# Substitutions at a nanobody's interface with a PRD domain-containing protein

The target, a PRD domain-containing protein from Vibrionaceae: MQQRLALLTQAEVISQRAHDGCTNALALIDAELQLSHDNEQYQMAITHLARAADRVWQHEPVAEGLDQDVLEEVVTDADYPKVLDLHHQVLQAMGLIELPASEESFMIANIYSLFQLSLEEQQP

The starting binder, a 121-residue nanobody: QVQLVESGGGVVQPGRSLRLSCAASGFTGEALLEGWYRQAPGKQRELVARILIADGLTNYADSVKGRFTISRDNSKNTMYLQMNSLKPEDTAVYYCAAVELSPSLRLNYHWGQGTQVTVSS

Predicted structure:
Amino acid sequence: MQQRLALLTQAEVISQRAHDGCTNALALIDAELQLSHDNEQYQMAITHLARAADRVWQHEPVAEGLDQDVLEEVVTDADYPKVLDLHHQVLQAMGLIELPASEESFMIANIYSLFQLSLEEQQP
Amino acid sequence: QVQLVESGGGVVQPGRSLRLSCAASGFTGEALLEGWYRQAPGKQRELVARILIADGLTNYADSVKGRFTISRDNSKNTMYLQMNSLKPEDTAVYYCAAVELSPSLRLNYHWGQGTQVTVSS
């Protein structure tokens, strides 16, 4: 995962600021979910986190957030309190104090997808 | 092997438009970004426009902002450059380019063969 982040930075896909923030966020997510860094879904989730942070810092947030029906599915899941707690810790690690609701909805869903992935990886 | 194939170049009068296409195939890794570069005779190759694959974010050279638009059709693996209000200064060979992150964690830079755009009265 760290080499991937370095290469994304070298290729100018993500900023150095996003790289450093995602390094901090990875420590939190790894401690909570124990996901494999070789998992492509995890790699893409971290890339989306980095890109979303860069959009916010560049004042180019997405105009519309997650579909309301999809967001309601996430919010009503029994694991949502844990998803929301990890999401807030990740925001702090990224240095994302203020972000548009449109971006936050996608970031919450991104964390939710990682919780679902962790449940699948626990199955033998 | 990766192939980038440009089309749509030609000779046009100032103020006219052209649309360049770049069809991509053969990636074994992750396509990270795609772009258009141009090189006029005796000058260095310069970035014209680029697009990030993950979220579609675009960047433009100052000399083309407001006149050129990069876009991508993911279903066709094809990138476009719409060039409006063409000027003689836009005369160059236009290259499409892509950056790939290989499965072995290497950055691979791919280039097309180029298409000539000539803007003259």
């Amino acid at each position: 995962m760290q080499q991937r982040l370095a290469l994304l930075t070298q290729a100018e896909v993500i900023s150095q600021r996003a790289h450093d923030g995602c390094t901090n966020a990875l420590a939190l997510i790894d401690a909570e979910l124990q996901l494999s860094h070789d998992n492509e879904q995890y790699q893409m989730a971290i890339t989306h986190l980095a890109r979303a942070a860069d959009r916010v810092w560049q004042h180019e947030p997405v105009a519309e957030g997650l579909d309301q029906d999809v967001l309601e599915e996430v919010v009503t899941d029994a694991d949502y309190p844990k998803v929301l707690d990890l999401h807030h810790q990740v925001l702090q690690a990224m240095g994302l104090i203020e972000l548009p609701a449109s971006e936050e909805s996608f970031m919450i869903a991104n964390i939710y997808s990682l919780f679902q992935l962790s449940l699948e990886e626990q199955q033998p | 092997q990766v192939q980038l194939v440009e089309s749509g170049g030609g000779v046009v009068q100032p103020g006219r438009s052209l649309r360049l296409s770049c069809a991509a195939s053969g990636f074994t890794g992750e396509a990270l970004l795609e772009g258009w570069y141009r090189q006029a005779p005796g000058k260095q190759r310069e970035l014209v426009a680029r697009i990030l694959i993950a979220d579609g974010l675009t960047n433009y050279a100052d000399s083309v902002k407001g006149r050129f638009t990069i876009s991508r059709d993911n279903s066709k693996n094809t990138m476009y450059l719409q060039m409006n209000s063409l000027k003689p200064e836009d005369t160059a060979v236009y290259y499409c380019a892509a950056v790939e992150l290989s499965p072995s964690l290497r950055l691979n830079y791919h280039w097309g063969q180029g298409t000539q755009v000539t803007v003259s009265s």

The site was mostly helical. Binder L32 in CDR1 and L101, L105 and L107 in CDR3 covered target Q3, L7, L8, Q10, A11 and V13. Binder E30 and R50 formed salt bridges with target R4 and E12, respectively. In CDR2, binder L52 lay against target R51, while binder D55 paired with target R51 and R55.

Numbering is sequential along each chain rather than by an antibody scheme, and residues belong to the binder unless marked as the target's. All structures and binding effects here are model predictions, not experimental findings.

## CDR1 and CDR2 against the hydrophobic patch and arginine pair

L32S/D55L changed a leucine resting on target L8 and V13, and the aspartate bridging target R51 and R55. Following these substitutions, the complex showed greatly impaired predicted binding, and the starting design remained the reference, the best so far. No reliable pose emerged. Losing either hydrophobic contact or charge pairing could have been responsible.

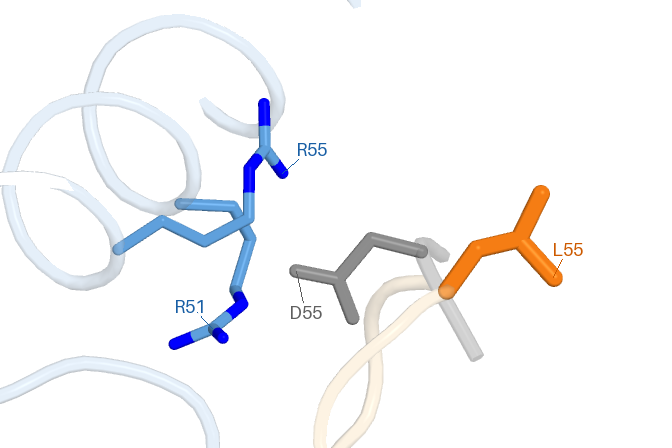
D55L overlaid on the earlier pose, with the old side chain gray, the new one orange, and target R51 and R55 blue. Each close-up shows one of several predicted models, with close polar atoms joined by dashes; the discussion ignores those that don't recur across predictions.

L32A/L52Q shortened the leucine on target L8 and V13 and made the one on target R51 polar. This variant was predicted to bind far more weakly than the reference and was dropped. It could not be placed with confidence, perhaps because both loops had lost nonpolar surface.

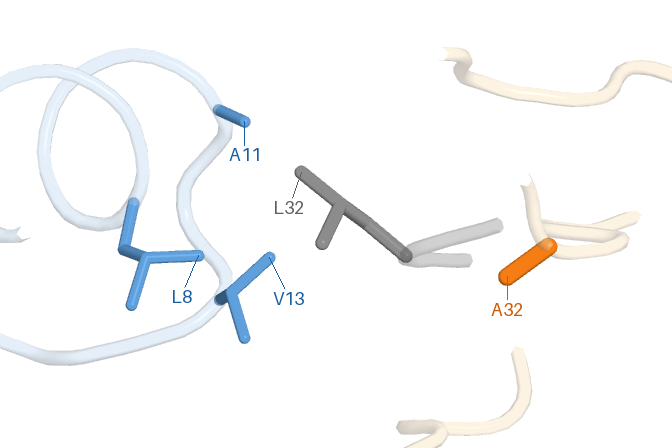
L32A overlaid on the earlier pose, beside target L8, A11 and V13.

R50N/L52S replaced the salt-bridge partner of target E12 and the leucine against target R51. The thing to know about this pair is that it greatly weakened the modelled interaction, so it was set aside. The pose was uncertain, and the lost charge could not be separated from the lost bulk as a cause.

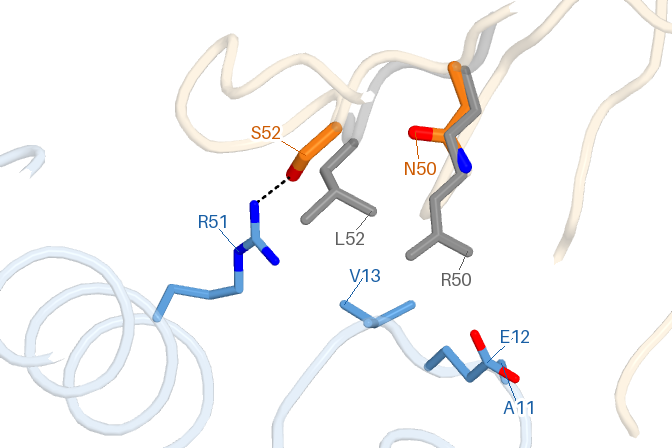
L52S and R50N with target A11, E12, V13 and R51.

L33F/D55E enlarged a leucine that grazed target A11 and V13 and lengthened the acid paired with target R51 and R55. The computed outcome was a much less stable complex, and the reference stood. Yet F33 packed against target V13, E55 kept both salt bridges, and R50 gained a hydrogen bond to the backbone of target E12. These contacts did not explain the loss.

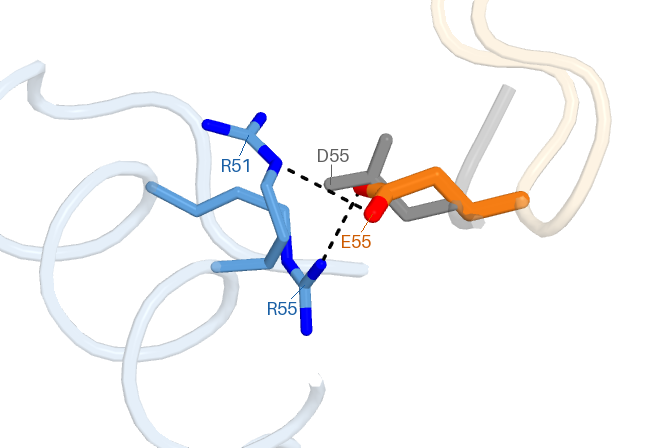
D55E with target R51 and R55.

E34M replaced a glutamate that had no lasting contact with the target. By prediction it strongly disfavored complex formation, and it was discarded. No dependable pose was found. Direct contacts offered no explanation, though E34 may have supported the binder's own shape.

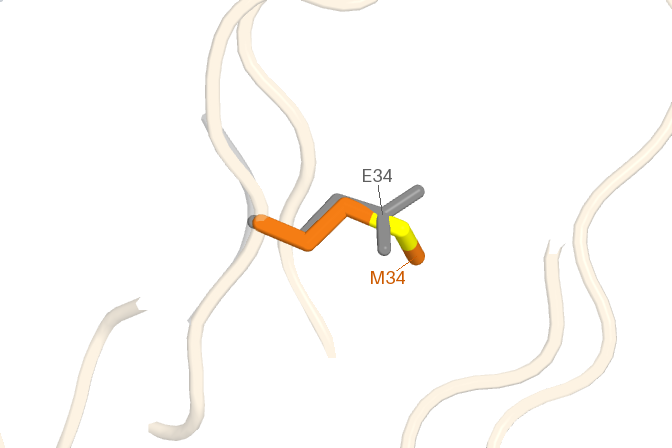
E34M overlaid on the earlier pose, with no target residue near enough to draw.

L33I swapped the leucine grazing target A11 and V13 for its isomer. With this substitution, predicted affinity rose, and the variant became the reference. I33 now packed against target V13. Since phenylalanine had also made that contact, the benefit may have come from isoleucine's compact shape, branched close to the backbone.

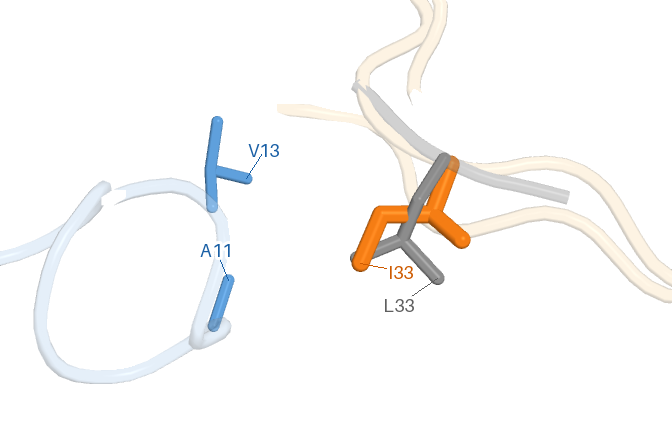
L33I with target A11 and V13.

## CDR2 around target R51 and E60

L52D put an acid in place of the leucine lying on target R51. Following L52D, modelled binding was severely impaired, and leucine stayed. The variant had no trustworthy pose. An acid beside arginine looks attractive, but arginine also has a nonpolar stem, and position 52 probably needed hydrophobic contact. The earlier glutamine and serine variants fitted that reading.

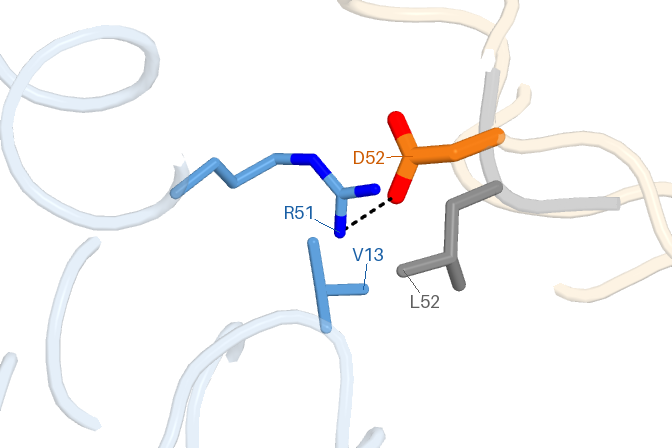
L52D with target V13 and R51.

R50K/L52I changed an arginine that by now only brushed target E12, along with the leucine on target R51. This binder was predicted to bind more strongly than the reference and replaced it. K50 still brushed target E12, and I52 still lay on target R51. Charge and hydrophobicity were preserved, but the contacts did not reveal which substitution helped or why.

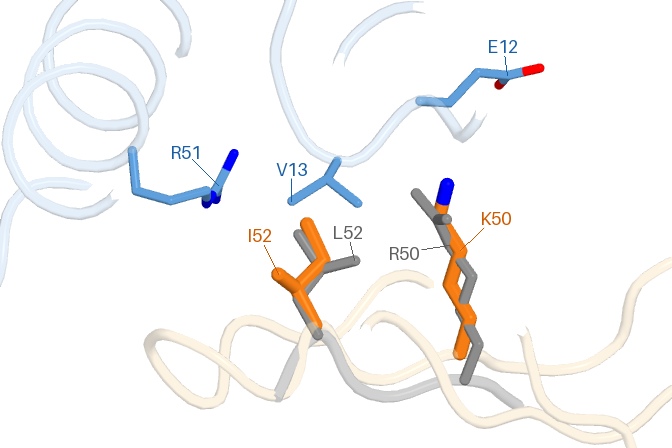
L52I and R50K with target E12, V13 and R51.

A31V/L57H altered an alanine with no steady partner and a leucine resting against target E60. The pair strengthened the predicted interaction, and both substitutions were carried forward. V31 also lacked a steady partner, whereas H57 kept the packing and added a hydrogen bond to target E60. Giving that carboxylate a donor plausibly helped, although H57 was not tested alone.

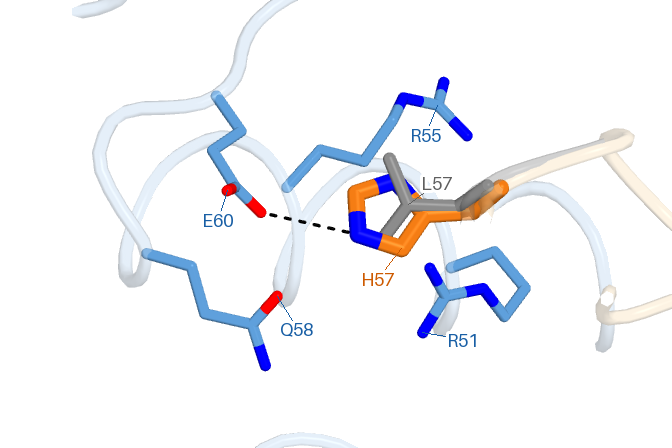
L57H with target R51, R55, Q58 and E60.

A54G removed a methyl group that lightly touched target T47, H48 and R51. The outcome was a less stable modelled complex, so alanine was retained. G54 made no persistent contact, and D55 stopped packing against target R51, although K50 gained a salt bridge to target E12. Glycine's flexibility may have loosened the loop.

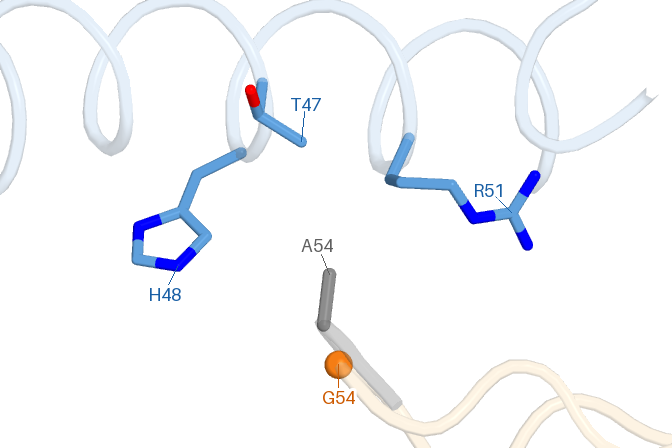
A54G with target T47, H48 and R51.

## The patch from target L7 to V13 and the CDR2 flank

L32F/L107K changed two leucines, the first on target L8 and V13, the second on target L7, Q10 and A11. In the model, the pair heavily disfavored complex formation, and it was not kept. F32 held its contacts, but K107 only skimmed its partners. A charge on this largely nonpolar surface was the likelier cause, though phenylalanine's bulk could have contributed.

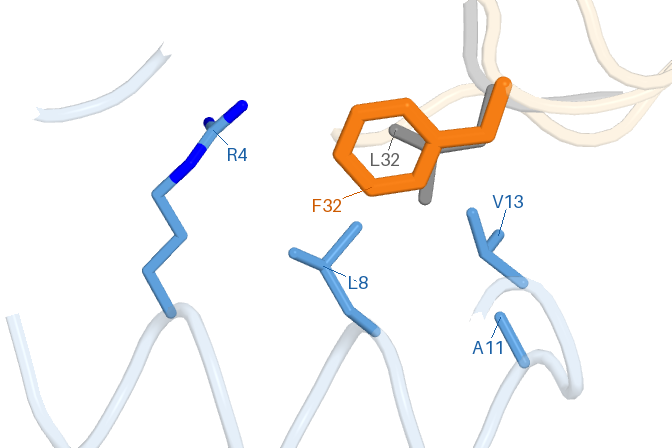
L32F with target R4, L8, A11 and V13.

L32N/I33A replaced the leucine on target L8 and V13 and the isoleucine on target V13. When the binder carried both, its expected affinity fell, leaving the reference in place. N32 packed only against target L8, and A33 lost steady contact. I52 reached target V13 and K50 hydrogen-bonded to the backbone of target E12, but these gains apparently could not offset CDR1's reduced coverage.

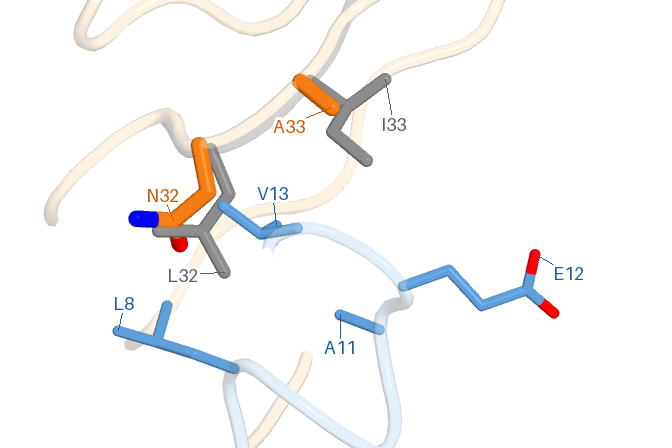
L32N and I33A with target L8, A11, E12 and V13.

L32V/H57Q shortened the leucine on target L8 and V13 and exchanged the histidine bonded to target E60. Following these substitutions, predicted binding was about unchanged, and the reference was kept. V32 retained both partners, Q57 hydrogen-bonded to target R51, Q58 and E60, and L101 gained contact with target R4. Each replacement may have preserved the chemistry that mattered, or their effects may have cancelled.

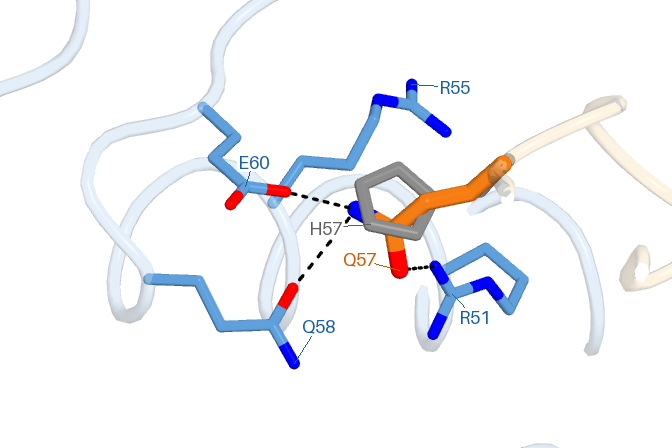
H57Q with target R51, R55, Q58 and E60.

A54V/L107F enlarged the alanine grazing target T47, H48 and R51 and the leucine on target L7, Q10 and A11. This binder was computed to bind more weakly than the reference and was dropped. V54 packed against target T47 and R51, and F107 kept the leucine's partners. The contacts did not account for the decline, though crowding at either position was possible.

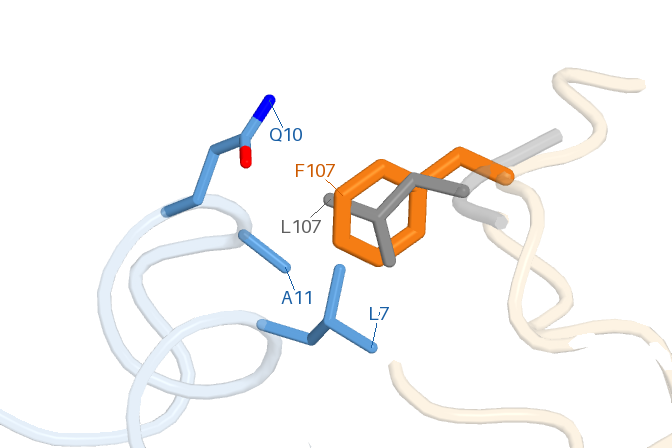
L107F with target L7, Q10 and A11.

L107N changed only the leucine covering target L7, Q10 and A11. It sharply weakened the predicted interaction, so leucine remained. N107 had no steady hold on the target, while L101 picked up contact with target R4. Because asparagine is similar in shape but polar, the result suggested that this spot needed hydrophobic packing.

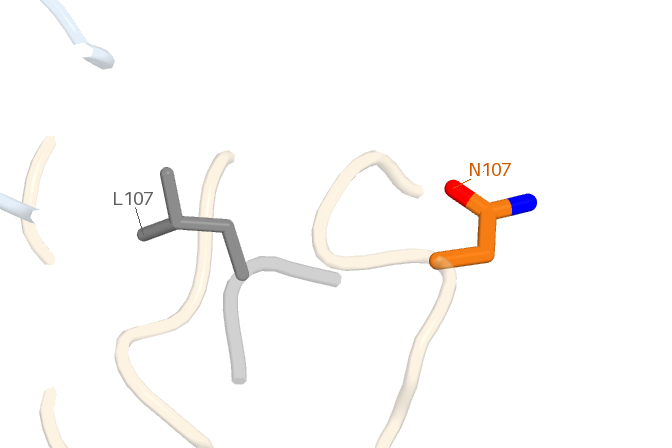
L107N with the earlier binder overlaid on the new pose, and no target residue near enough to draw.

## The whole interface

The best design carried A31V/L33I/R50K/L52I/L57H. It was predicted to bind far better than the starting binder, and its interface was modelled with confidence.

Its sequence: QVQLVESGGGVVQPGRSLRLSCAASGFTGEVLIEGWYRQAPGKQRELVAKIIIADGHTNYADSVKGRFTISRDNSKNTMYLQMNSLKPEDTAVYYCAAVELSPSLRLNYHWGQGTQVTVSS

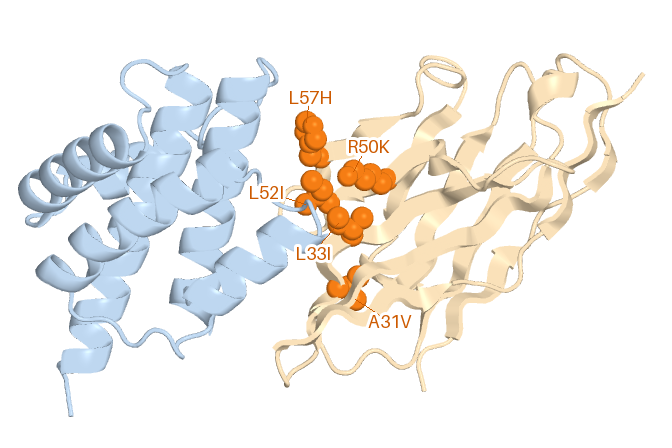
The final complex, with the target pale blue, the binder pale orange, and side chains that differ from the start as orange spheres.

The predictions favored medium-sized aliphatic side chains over the target's hydrophobic patch: leucine or perhaps valine at binder position 32, isoleucine at 33 and leucine at 107. E30, L101 and L105 also made contacts but were never varied. In CDR2, they favored isoleucine at 52 against target R51, alanine at 54, aspartate at 55 for target R51 and R55, and a hydrogen-bond donor at 57 for target E60. Every reference kept a positive residue at 50.

The clearest things to avoid, each tested alone, were methionine in place of E34, aspartate at 52, glycine at 54 and asparagine at 107. Paired substitutions argued less firmly against tiny or polar residues at 32 and 52, lysine at 107, and aromatic rings at 32, 33 and 107.